# Nanobody design against a bacterial ATP-binding protein

Target, a bacterial ATP-binding protein: MTEIFGDFIEDLPTGTEYLILGFSPASIPLKQRWRNNGLSADFLADYLTTFFPNSDEIASHSHKKAEIQCAVSYIANELLENAMKFSMETQGYPISIQLHLNSERIIFVTTNSICWEKVKGFQAFLKRLSTEDPIELYIEQLEKNAREGNSNASGVGFLSMINDYGAKIGWKFQDMNGEQKALAVTTMVQILL

Starting nanobody, numbered sequentially along the chain: QVQLVESGGGLVQPGGSLRLSCVASGFTSNFLTANWFRQAPGKEREFVAGVFRFPDRTYYADSVKGRFTVSRDDAKNTVYLQMNSLKPEDTGVYYCKRVGTRPGLNLWGQGTQVTVSS

Structure prediction before any mutation:
């Protein structure tokens, strides 16, 4: 069974520039894994800048390049962090992140698993993203995090992508073969250029 | 190590003004969003105002709209909260919260006391 939320493109165009980073599930200390996520995100951001010429025009083009670089670094890191958190809960489903680029947009695609216990709650949050004001949701999540002392609450990253960068985000949930009591989820983030 | 330091709090009469500052020491340009929260005695922290970096856009709690203004100066790694027309219910400890591109840059300051009383 397949279920889609938000803005998800099922058939990506062929012939786009792309990069895929894959991570096998391994027992690596969380601190070291965290540092690797940041390095991977920065690599993706730096790779992408090779397709944008240095600004030799007005300052607004320099700001746009810097904004894109910050967006890629932030989005890739958040997606990897989320994927690895859920992987720890679901016994090591493989993690990947893909970056696709064409003249119109940047598309991020990550795949991980989510345990059955968290599916309904996560999908309820996704429905709120489609029906409520993203700034009001962001404030709500910030206050929730302040009460609980948890800076890694799941909704803030996606809301920052939407509110700061105008991201279009989609999710696809799919059944997994076997007895893992989990679903596969693919997250797609699109940034218009 | 990055730290956030708030300043500018104090005692003020109703109707008065204060300007709070939040300075990031050791900061890189990787901060995205800055927020102000406050906490009155016996209550939970509540959101006051915030500013995104890209775009440079502000947002406010309903209780402070039109009275408070948040701004940022990225060259000085500083975020400001201009508080006008202060009311006794604005009394509390004001905290700066900054969000960056990595989890280690999601930081709280230590807070600065604002007291509004006649």
């Amino acid at each position: 069974m397949t279920e889609i939320f938000g803005d998800f493109i099922e058939d990506l165009p062929t012939g786009t520039e792309y990069l895929i980073l894959g991570f096998s599930p391994a027992s690596i200390p969380l601190k070291q894994r965290w540092r690797n996520n940041g390095l991977s995100a920065d690599f993706l951001a730096d790779y992408l800048t090779t397709f944008f010429p240095n600004s030799d025009e007005i300052a607004s083009h320099s700001h746009k390049k810097a904004e894109i670089q910050c967006a890629v670094s932030y989005i890739a890191n958040e997606l990897l962090e989320n994927a690895m958190k859920f992987s720890m809960e679901t016994q090591g489903y493989p993690i990947s992140i893909q970056l696709h680029l064409n003249s119109e947009r940047i598309i991020f695609v990550t795949t991980n698993s989510i345990c059955w216990e968290k599916v309904k709650g996560f999908q309820a949050f996704l429905k709120r993203l489609s029906t409520e004001d993203p700034i009001e949701l962001y404030i709500e999540q910030l206050e929730k995090n302040a009460r609980e002392g948890n800076s890694n609450a799941s909704g803030v990253g996606f809301l920052s992508m939407i509110n700061d960068y105008g991201a279009k985000i989609g999710w696809k949930f799919q059944d997994m073969n076997g007895e893992q009591k989990a679903l596969a989820v693919t997250t797609m983030v699109q940034i218009l250029l | 190590q990055v730290q956030l330091v708030e300043s500018g709090g104090g005692l003020v009469q109703p109707g008065g003004s204060l300007r709070l500052s939040c300075v990031a020491s050791g900061f890189t340009s990787n901060f995205l969003t800055a927020n102000w929260f406050r906490q009155a005695p016996g209550k939970e922290r509540e959101f006051v105002a915030g500013v995104f970096r890209f775009p440079d856009r502000t947002y406010y709690a309903d209780s402070v709209k039109g009275r408070f203004t948040v701004s940022r100066d990225d060259a000085k790694n500083t975020v400001y909260l201009q508080m006008n027309s202060l009311k006794p219910e604005d009394t509390g400890v004001y905290y700066c919260k900054r969000v960056g591109t990595r989890p280690g840059l999601n930081l709280w300051g230590q807070g600065t006391q604002v007291t509004v009383s006649s």

All structures and binding effects here were computed, and none is an experimental finding.

1. Arg53His with Arg102Asp scored below the starting design, which remained the baseline. In CDR3, Arg102 had formed a salt bridge with target Asp42 and a hydrogen bond to the backbone of target Gly38. Aspartate kept neither, and its charge probably suited that acidic site poorly. A new backbone hydrogen bond from CDR2 His53 to target Asp164 did not make up the difference.

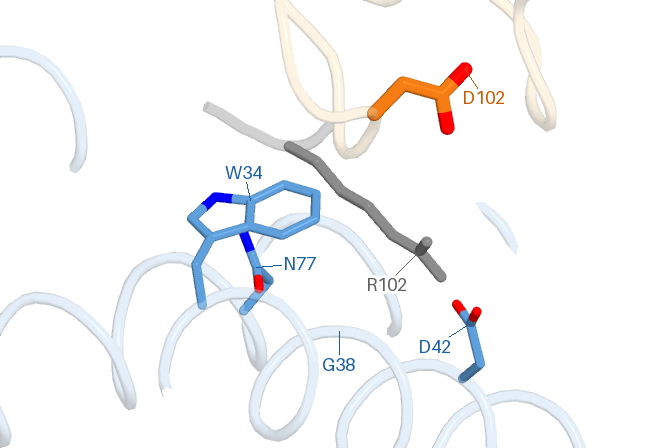
Arg102Asp near target Gly38 and Asp42, with the old side chain gray, the new one orange and target residues blue. In every panel, a dashed line is a polar contact in that particular model; a bond that most other predictions lack is treated as absent in the text.

2. Leu32Ile, Phe52Leu and Tyr59Trp together gave a large predicted loss. CDR1 Leu32 had rested against target Tyr74, while Phe52 and Tyr59 in CDR2 shared a hydrophobic patch around target Ile135 and Tyr138. The variant could not be placed reliably on the target, so its contacts could not explain the loss.

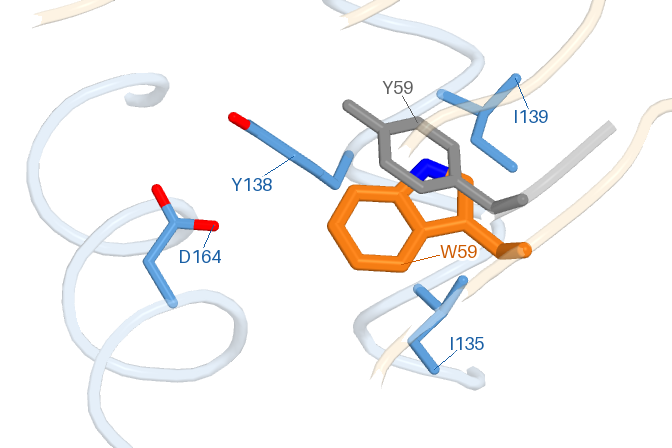
Tyr59Trp beside target Ile135, Tyr138 and Ile139.

3. Arg102Ile and Gly104Asn were predicted to weaken binding. Isoleucine could not reproduce the arginine's polar bonds to target Gly38 and Asp42, and it only grazed target Glu81 as the nanobody shifted. Position 104 had no lasting contact before or after.

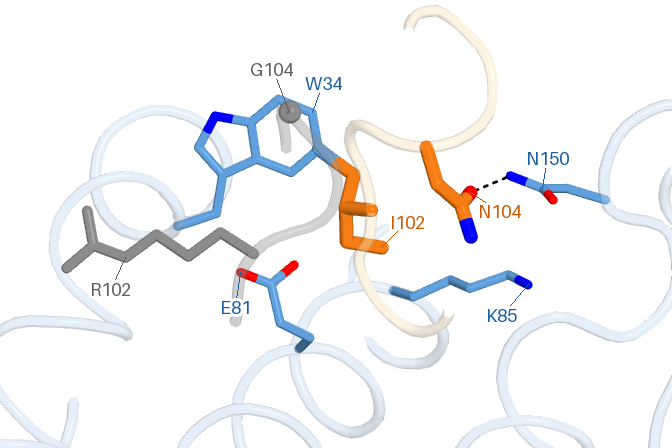
Arg102Ile and Gly104Asn near target Glu81 and Lys85, with the old binder laid onto the new pose.

4. The variant carrying Phe52Asn and Phe54Ile scored far below the baseline. Phe52 had spanned target Ile135, Tyr138, Asn163 and Asp164, but the small, polar asparagine reached only Asp164. Ile54 kept target Glu67 and Tyr165 while losing Cys70, and binder Thr33 lost its hydrogen bond to target Asp164. Removing both CDR2 rings probably left too much surface uncovered.

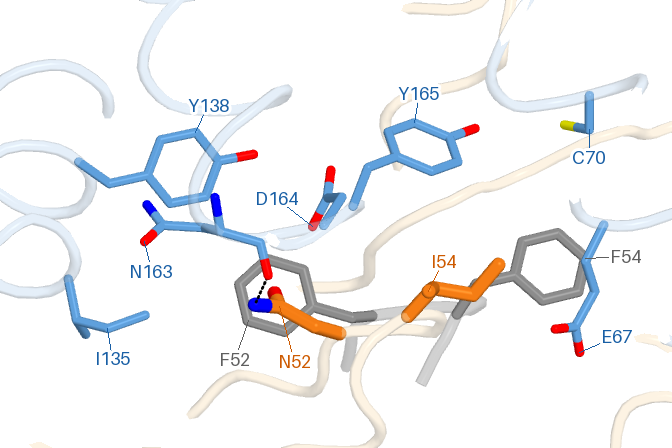
Phe52Asn and Phe54Ile among target Glu67, Ile135, Tyr138, Asp164 and Tyr165.

5. Pairing Phe54Ile with Arg102His produced a predicted loss. The nanobody moved, with Ile54 leaving target Glu67 and Cys70 to sit against Asp164 and Tyr165. His102 lay against target Glu81, and the salt bridge to Asp42 was gone. New contacts from binder Val99 to target Val156 and from binder Thr101 to target Glu78 did not compensate.

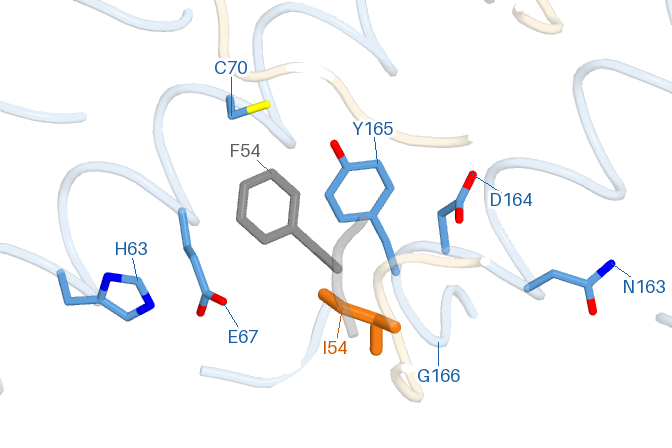
Phe54Ile near target Glu67, Cys70, Asp164 and Tyr165.

6. Leu32Ser with Tyr59Phe scored about level with the baseline and was not kept. Phe59 covered target Ile135, Tyr138 and Ile139 as tyrosine had, suggesting that the ring mattered more than its hydroxyl. Ser32 traded nonpolar contact with target Tyr74 for a hydrogen bond to Asp164.

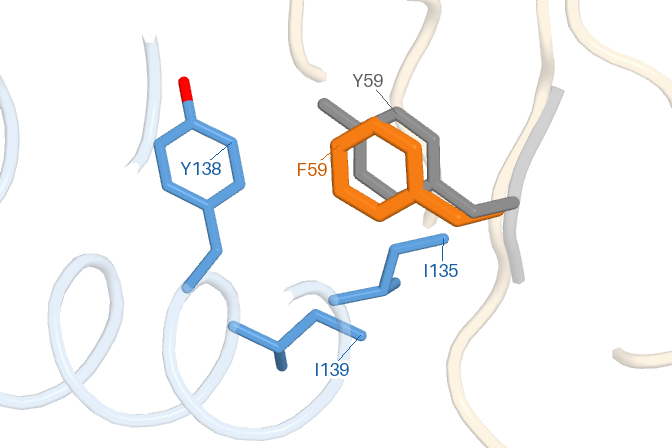
Tyr59Phe against target Ile135, Tyr138 and Ile139.

7. Thr33Ala and Thr101Val scored above the baseline, and this variant replaced it. Thr101 in CDR3 had only brushed the target, whereas valine, similar in shape but nonpolar, settled against target Ser73 and Tyr74. Ala33 in CDR1 gave up threonine's hydrogen bond to target Asp164 and most of its contact with Tyr138. Meanwhile the backbone of binder Phe54 bonded to target Asp164, and binder Leu32 reached target Tyr165. Better packing may have outweighed the lost bond, though neither mutation was tested alone.

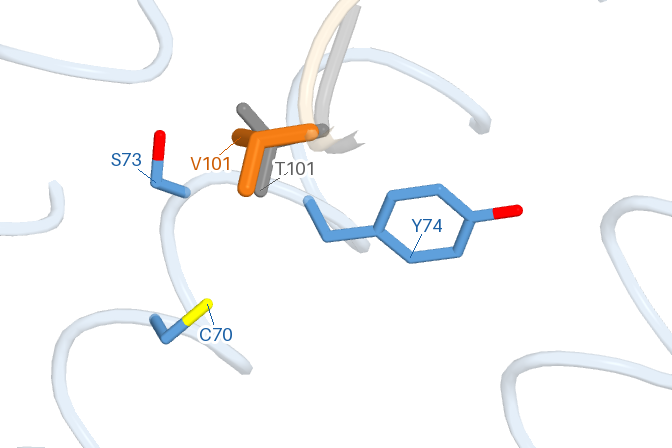
Thr101Val beside target Cys70, Ser73 and Tyr74.

8. Asn30Gly with Pro55Ser brought a predicted gain and became the baseline. Pro55 in CDR2 had simply leaned on target Asp164, while Ser55 made a backbone hydrogen bond to it. Proline lacks a backbone NH, so replacing it plausibly supplied a donor for the target's carboxylate. Binder Phe54 also closed against target Asp164, although binder Leu32 left target Tyr165. Position 30 stayed clear of the target, so any contribution from it was probably indirect.

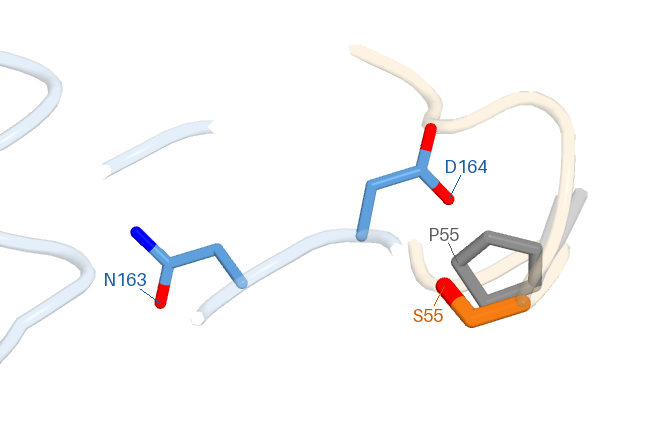
Pro55Ser next to target Asn163 and Asp164.

9. Phe54Arg and Arg57Trp were predicted to weaken binding sharply. Arg54 formed a salt bridge with target Glu67 and stayed against Tyr165. Trp57 still touched target Ile135 but lost the arginine's hydrogen bond to the backbone of Asn163, and binder Tyr59 slipped off target Ile135. The new charge pair apparently could not offset these changes and the missing ring at 54.

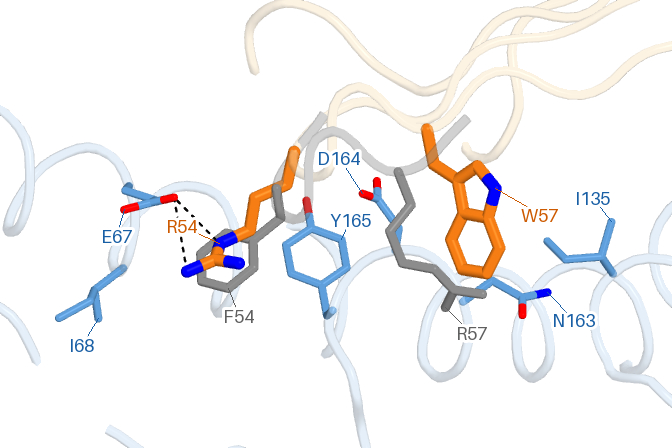
Phe54Arg and Arg57Trp near target Glu67, Ile135, Asn163 and Tyr165.

10. A large predicted loss followed Ser29Arg and Arg57Asp. Asp57 lost the contacts with target Ile135 and Asn163, perhaps because it was short and carried the same charge as target Asp164. Position 29 remained marginal, skimming target Ser73 in place of Cys70. The nanobody shifted, breaking hydrogen bonds from framework Phe47 to target Glu143 and from binder Arg102 to target Gly38.

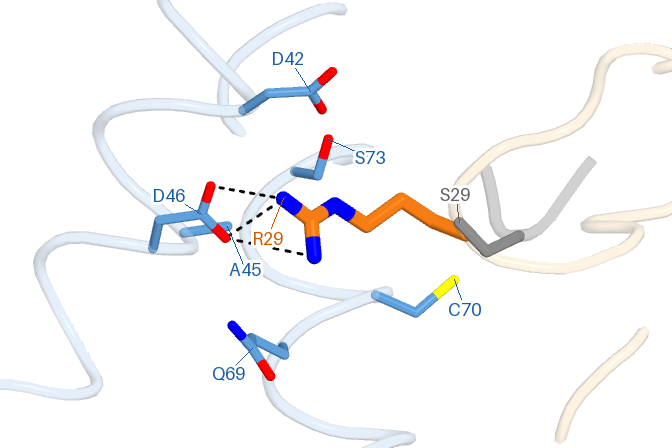
Ser29Arg near target Cys70 and Ser73, with the old binder laid onto the new pose.

11. Leu32Ile, Val99Arg and Pro103Lys were predicted to strengthen binding, and all three entered the baseline. The two CDR3 positions had hardly reached the target. Arg99 now hydrogen-bonded to target Tyr74, Tyr138 and Ser160, and Lys103 formed salt bridges with target Glu78 and Glu81. Long, basic side chains seemed well matched to these hydroxyls and acids. Ile32 kept leucine's contact with target Tyr74. In CDR2, Phe54 gained contact with target Ala71 and a backbone bond to His63, and Ser55 bonded further to target Asp164. The credit could not be divided among the mutations.

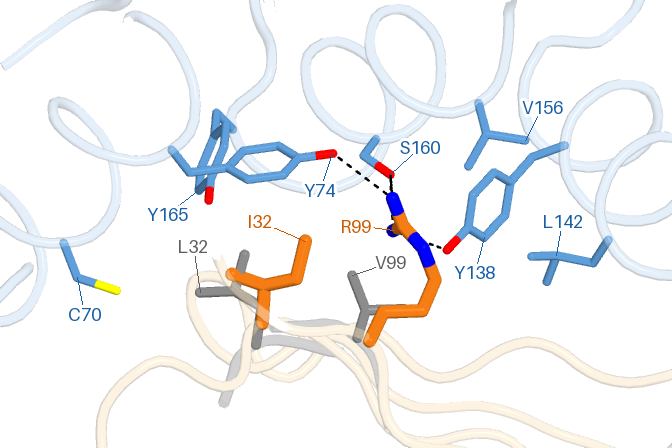
Val99Arg and Leu32Ile near target Tyr74, Tyr138 and Ser160.

12. Tyr59Glu, Arg99Ser and Asn106Gly scored far below the new baseline. Glu59 put a charge on the hydrophobic patch, keeping target Ile135 but losing Tyr138 and Ile139. Ser99 bonded to target Asp164 in place of the arginine's partners, and position 106 made no lasting contact either way. As the nanobody moved, binder Ile32 left target Tyr74, and framework Phe37 and Phe47 left target Ala146 and Leu142, respectively.

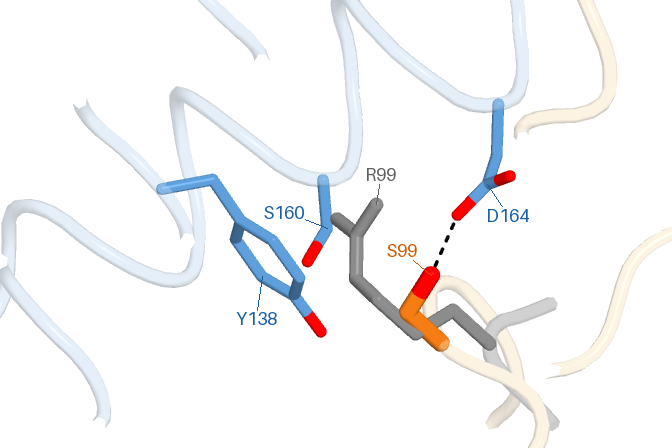
Arg99Ser near target Tyr138, Ser160 and Asp164, with the old binder laid onto the new pose.

13. Phe54Tyr with Arg102Asn left predicted binding about unchanged, and the baseline stood. Tyr54 preserved the phenylalanine's contacts with target His63, Glu67, Ile68, Ala71, Asp164 and Tyr165. Asn102 merely grazed target Asn77, and binder Arg99 and Lys103 lost some polar bonds, while the backbone of binder Val101 gained one to target Asn77. The contacts did not explain the level result, but the salt bridge to target Asp42 appeared dispensable in this setting.

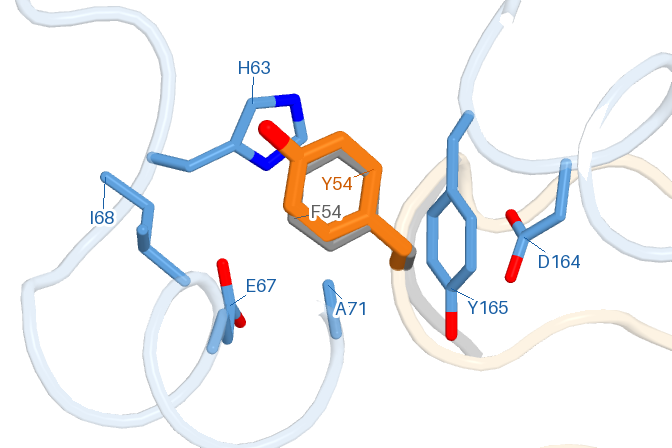
Phe54Tyr among target His63, Glu67, Ile68, Ala71 and Tyr165.

14. Phe54Ile and Arg102Tyr came out as a predicted loss. Ile54 held target Asp164 and Tyr165 but lost His63, Glu67, Ile68 and Ala71. Tyr102 stayed near target Gly38 and Asn77, with a hydrogen bond to Asp42 replacing the salt bridge. Binder Arg57 and Arg99 also lost hydrogen bonds. Since variant 13 had tolerated losing Arg102, the missing ring at 54 was the likelier cause.

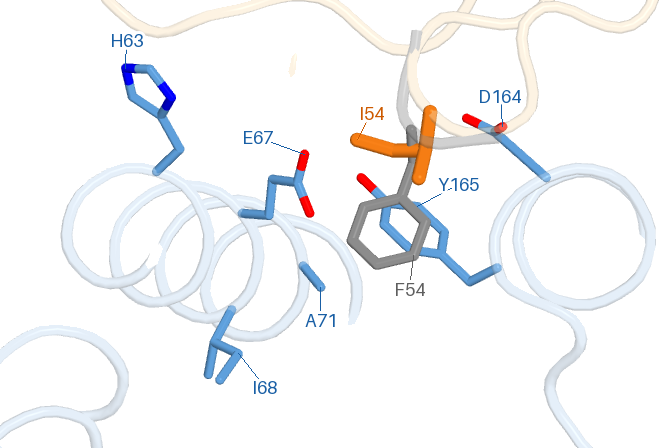
Phe54Ile among target His63, Glu67, Ala71, Asp164 and Tyr165.

15. With Arg53Asn and Ser55Asp, the design scored far below the baseline. Ser55 had hydrogen-bonded to target Asp164, whereas Asp55 made no stable contact, plausibly because the two carboxylates repelled each other. Asn53 moved against target Asp164, which Arg53 had only skirted. The nanobody shifted and lost its hold on target His63, along with the contact between binder Ile32 and target Tyr74.

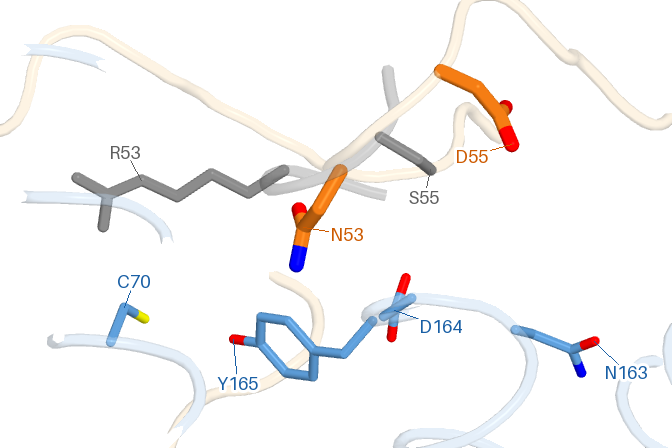
Ser55Asp and Arg53Asn near target Asn163, Asp164 and Tyr165.

16. Ile32Phe combined with Ser55Gly was predicted to weaken binding. The bulkier Phe32 lost contact with target Tyr74. Gly55 no longer held target Asp164 despite having a backbone NH, suggesting that serine's hydroxyl or lower flexibility also mattered. Binder Phe31 picked up target Ala66, Glu67 and Cys70, but binder Phe54 pulled away from target His63 and Ala71.

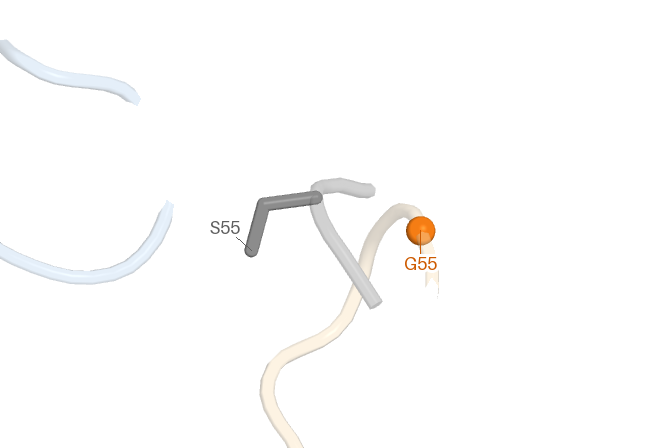
Ser55Gly, with the old binder laid onto the new pose and no target residue close enough to draw.

17. Tyr59Trp and Asn106Leu resulted in a large predicted loss. Trp59 retained target Ile135 but not Tyr138 or Ile139, and neighboring binder Arg57 lost target Ile135 and Asn163. Leu106 only brushed target Ser151, and new salt bridges from binder Arg53 and Arg99 did not compensate. Together with variants 2, 6 and 12, this suggested that position 59 suited a single aromatic ring.

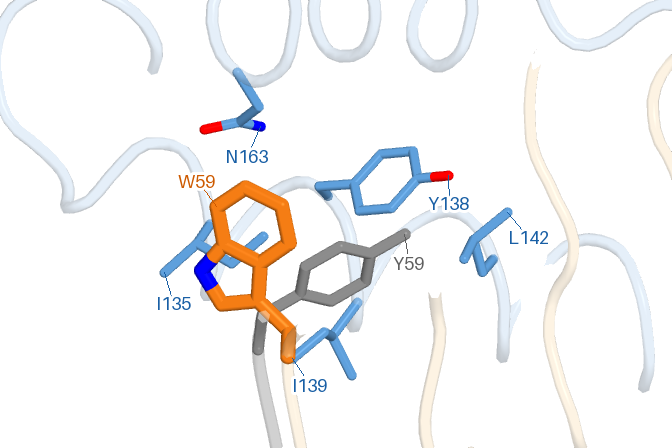
Tyr59Trp beside target Ile135, Tyr138, Ile139 and Asn163.

18. Ala33Phe with Arg53Asn scored far below the baseline. Ala33 had sat at the edge of target Tyr138, but Phe33 lay against target Cys70 in a shifted complex, and Asn53 again met target Asp164. Binder Ile32, Phe52 and Phe54 lost contacts with target Tyr74, Asp164 and His63, respectively. The large ring may have crowded the interface, although Arg53Asn had also accompanied a large loss in variant 15.

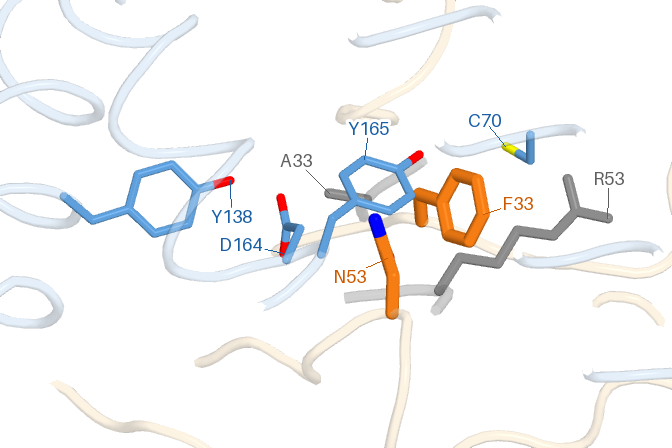
Arg53Asn and Ala33Phe near target Cys70, Tyr138 and Asp164.

Variant 11 was the best overall and scored far above the starting design, with a confidently modelled interface. It carried Asn30Gly, Leu32Ile, Thr33Ala, Pro55Ser, Val99Arg, Thr101Val and Pro103Lys.

Final sequence: QVQLVESGGGLVQPGGSLRLSCVASGFTSGFIAANWFRQAPGKEREFVAGVFRFSDRTYYADSVKGRFTVSRDDAKNTVYLQMNSLKPEDTGVYYCKRRGVRKGLNLWGQGTQVTVSS

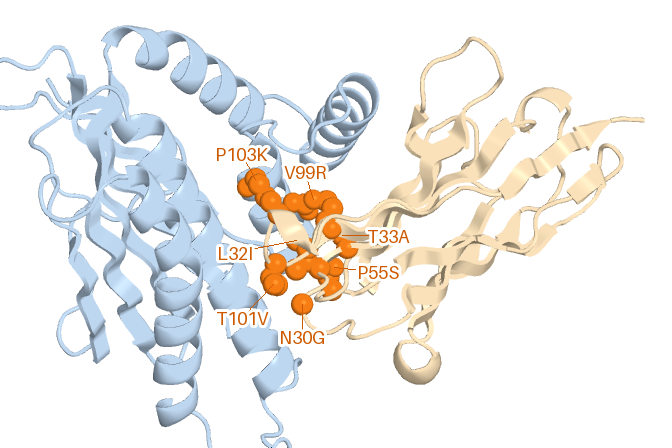
The final complex, with the target pale blue, the binder pale orange and side chains that differ from the start shown as orange spheres.

On this largely helical site, the predictions favored an aromatic CDR2: phenylalanine at 52 and phenylalanine or tyrosine at 59 over the target's Ile135–Ile139 patch, and either ring at 54 among target His63, Ala71 and Tyr165. Alongside these, they favored Ser55 bonding to target Asp164 and Arg57 reaching target Asn163. In CDR3 they favored Arg99 toward target Tyr74, Tyr138 and Ser160, Val101 against target Tyr74, and Lys103 between target Glu78 and Glu81. Arg102 paired with target Asp42, though asparagine was tolerated in one combination. Framework Phe37, Glu44, Phe47 and Trp108, never mutated, covered the target helix from Ile139 to Arg147.

The predictions disfavored acidic residues at binder positions 55, 57, 59 and 102, loss of the rings at 52 or 54, and added bulk at 32, 33 or 59. Replacing Arg53 also accompanied losses, although its sparse contacts did not show why. Because every variant combined mutations, each of these single-position preferences remained an inference.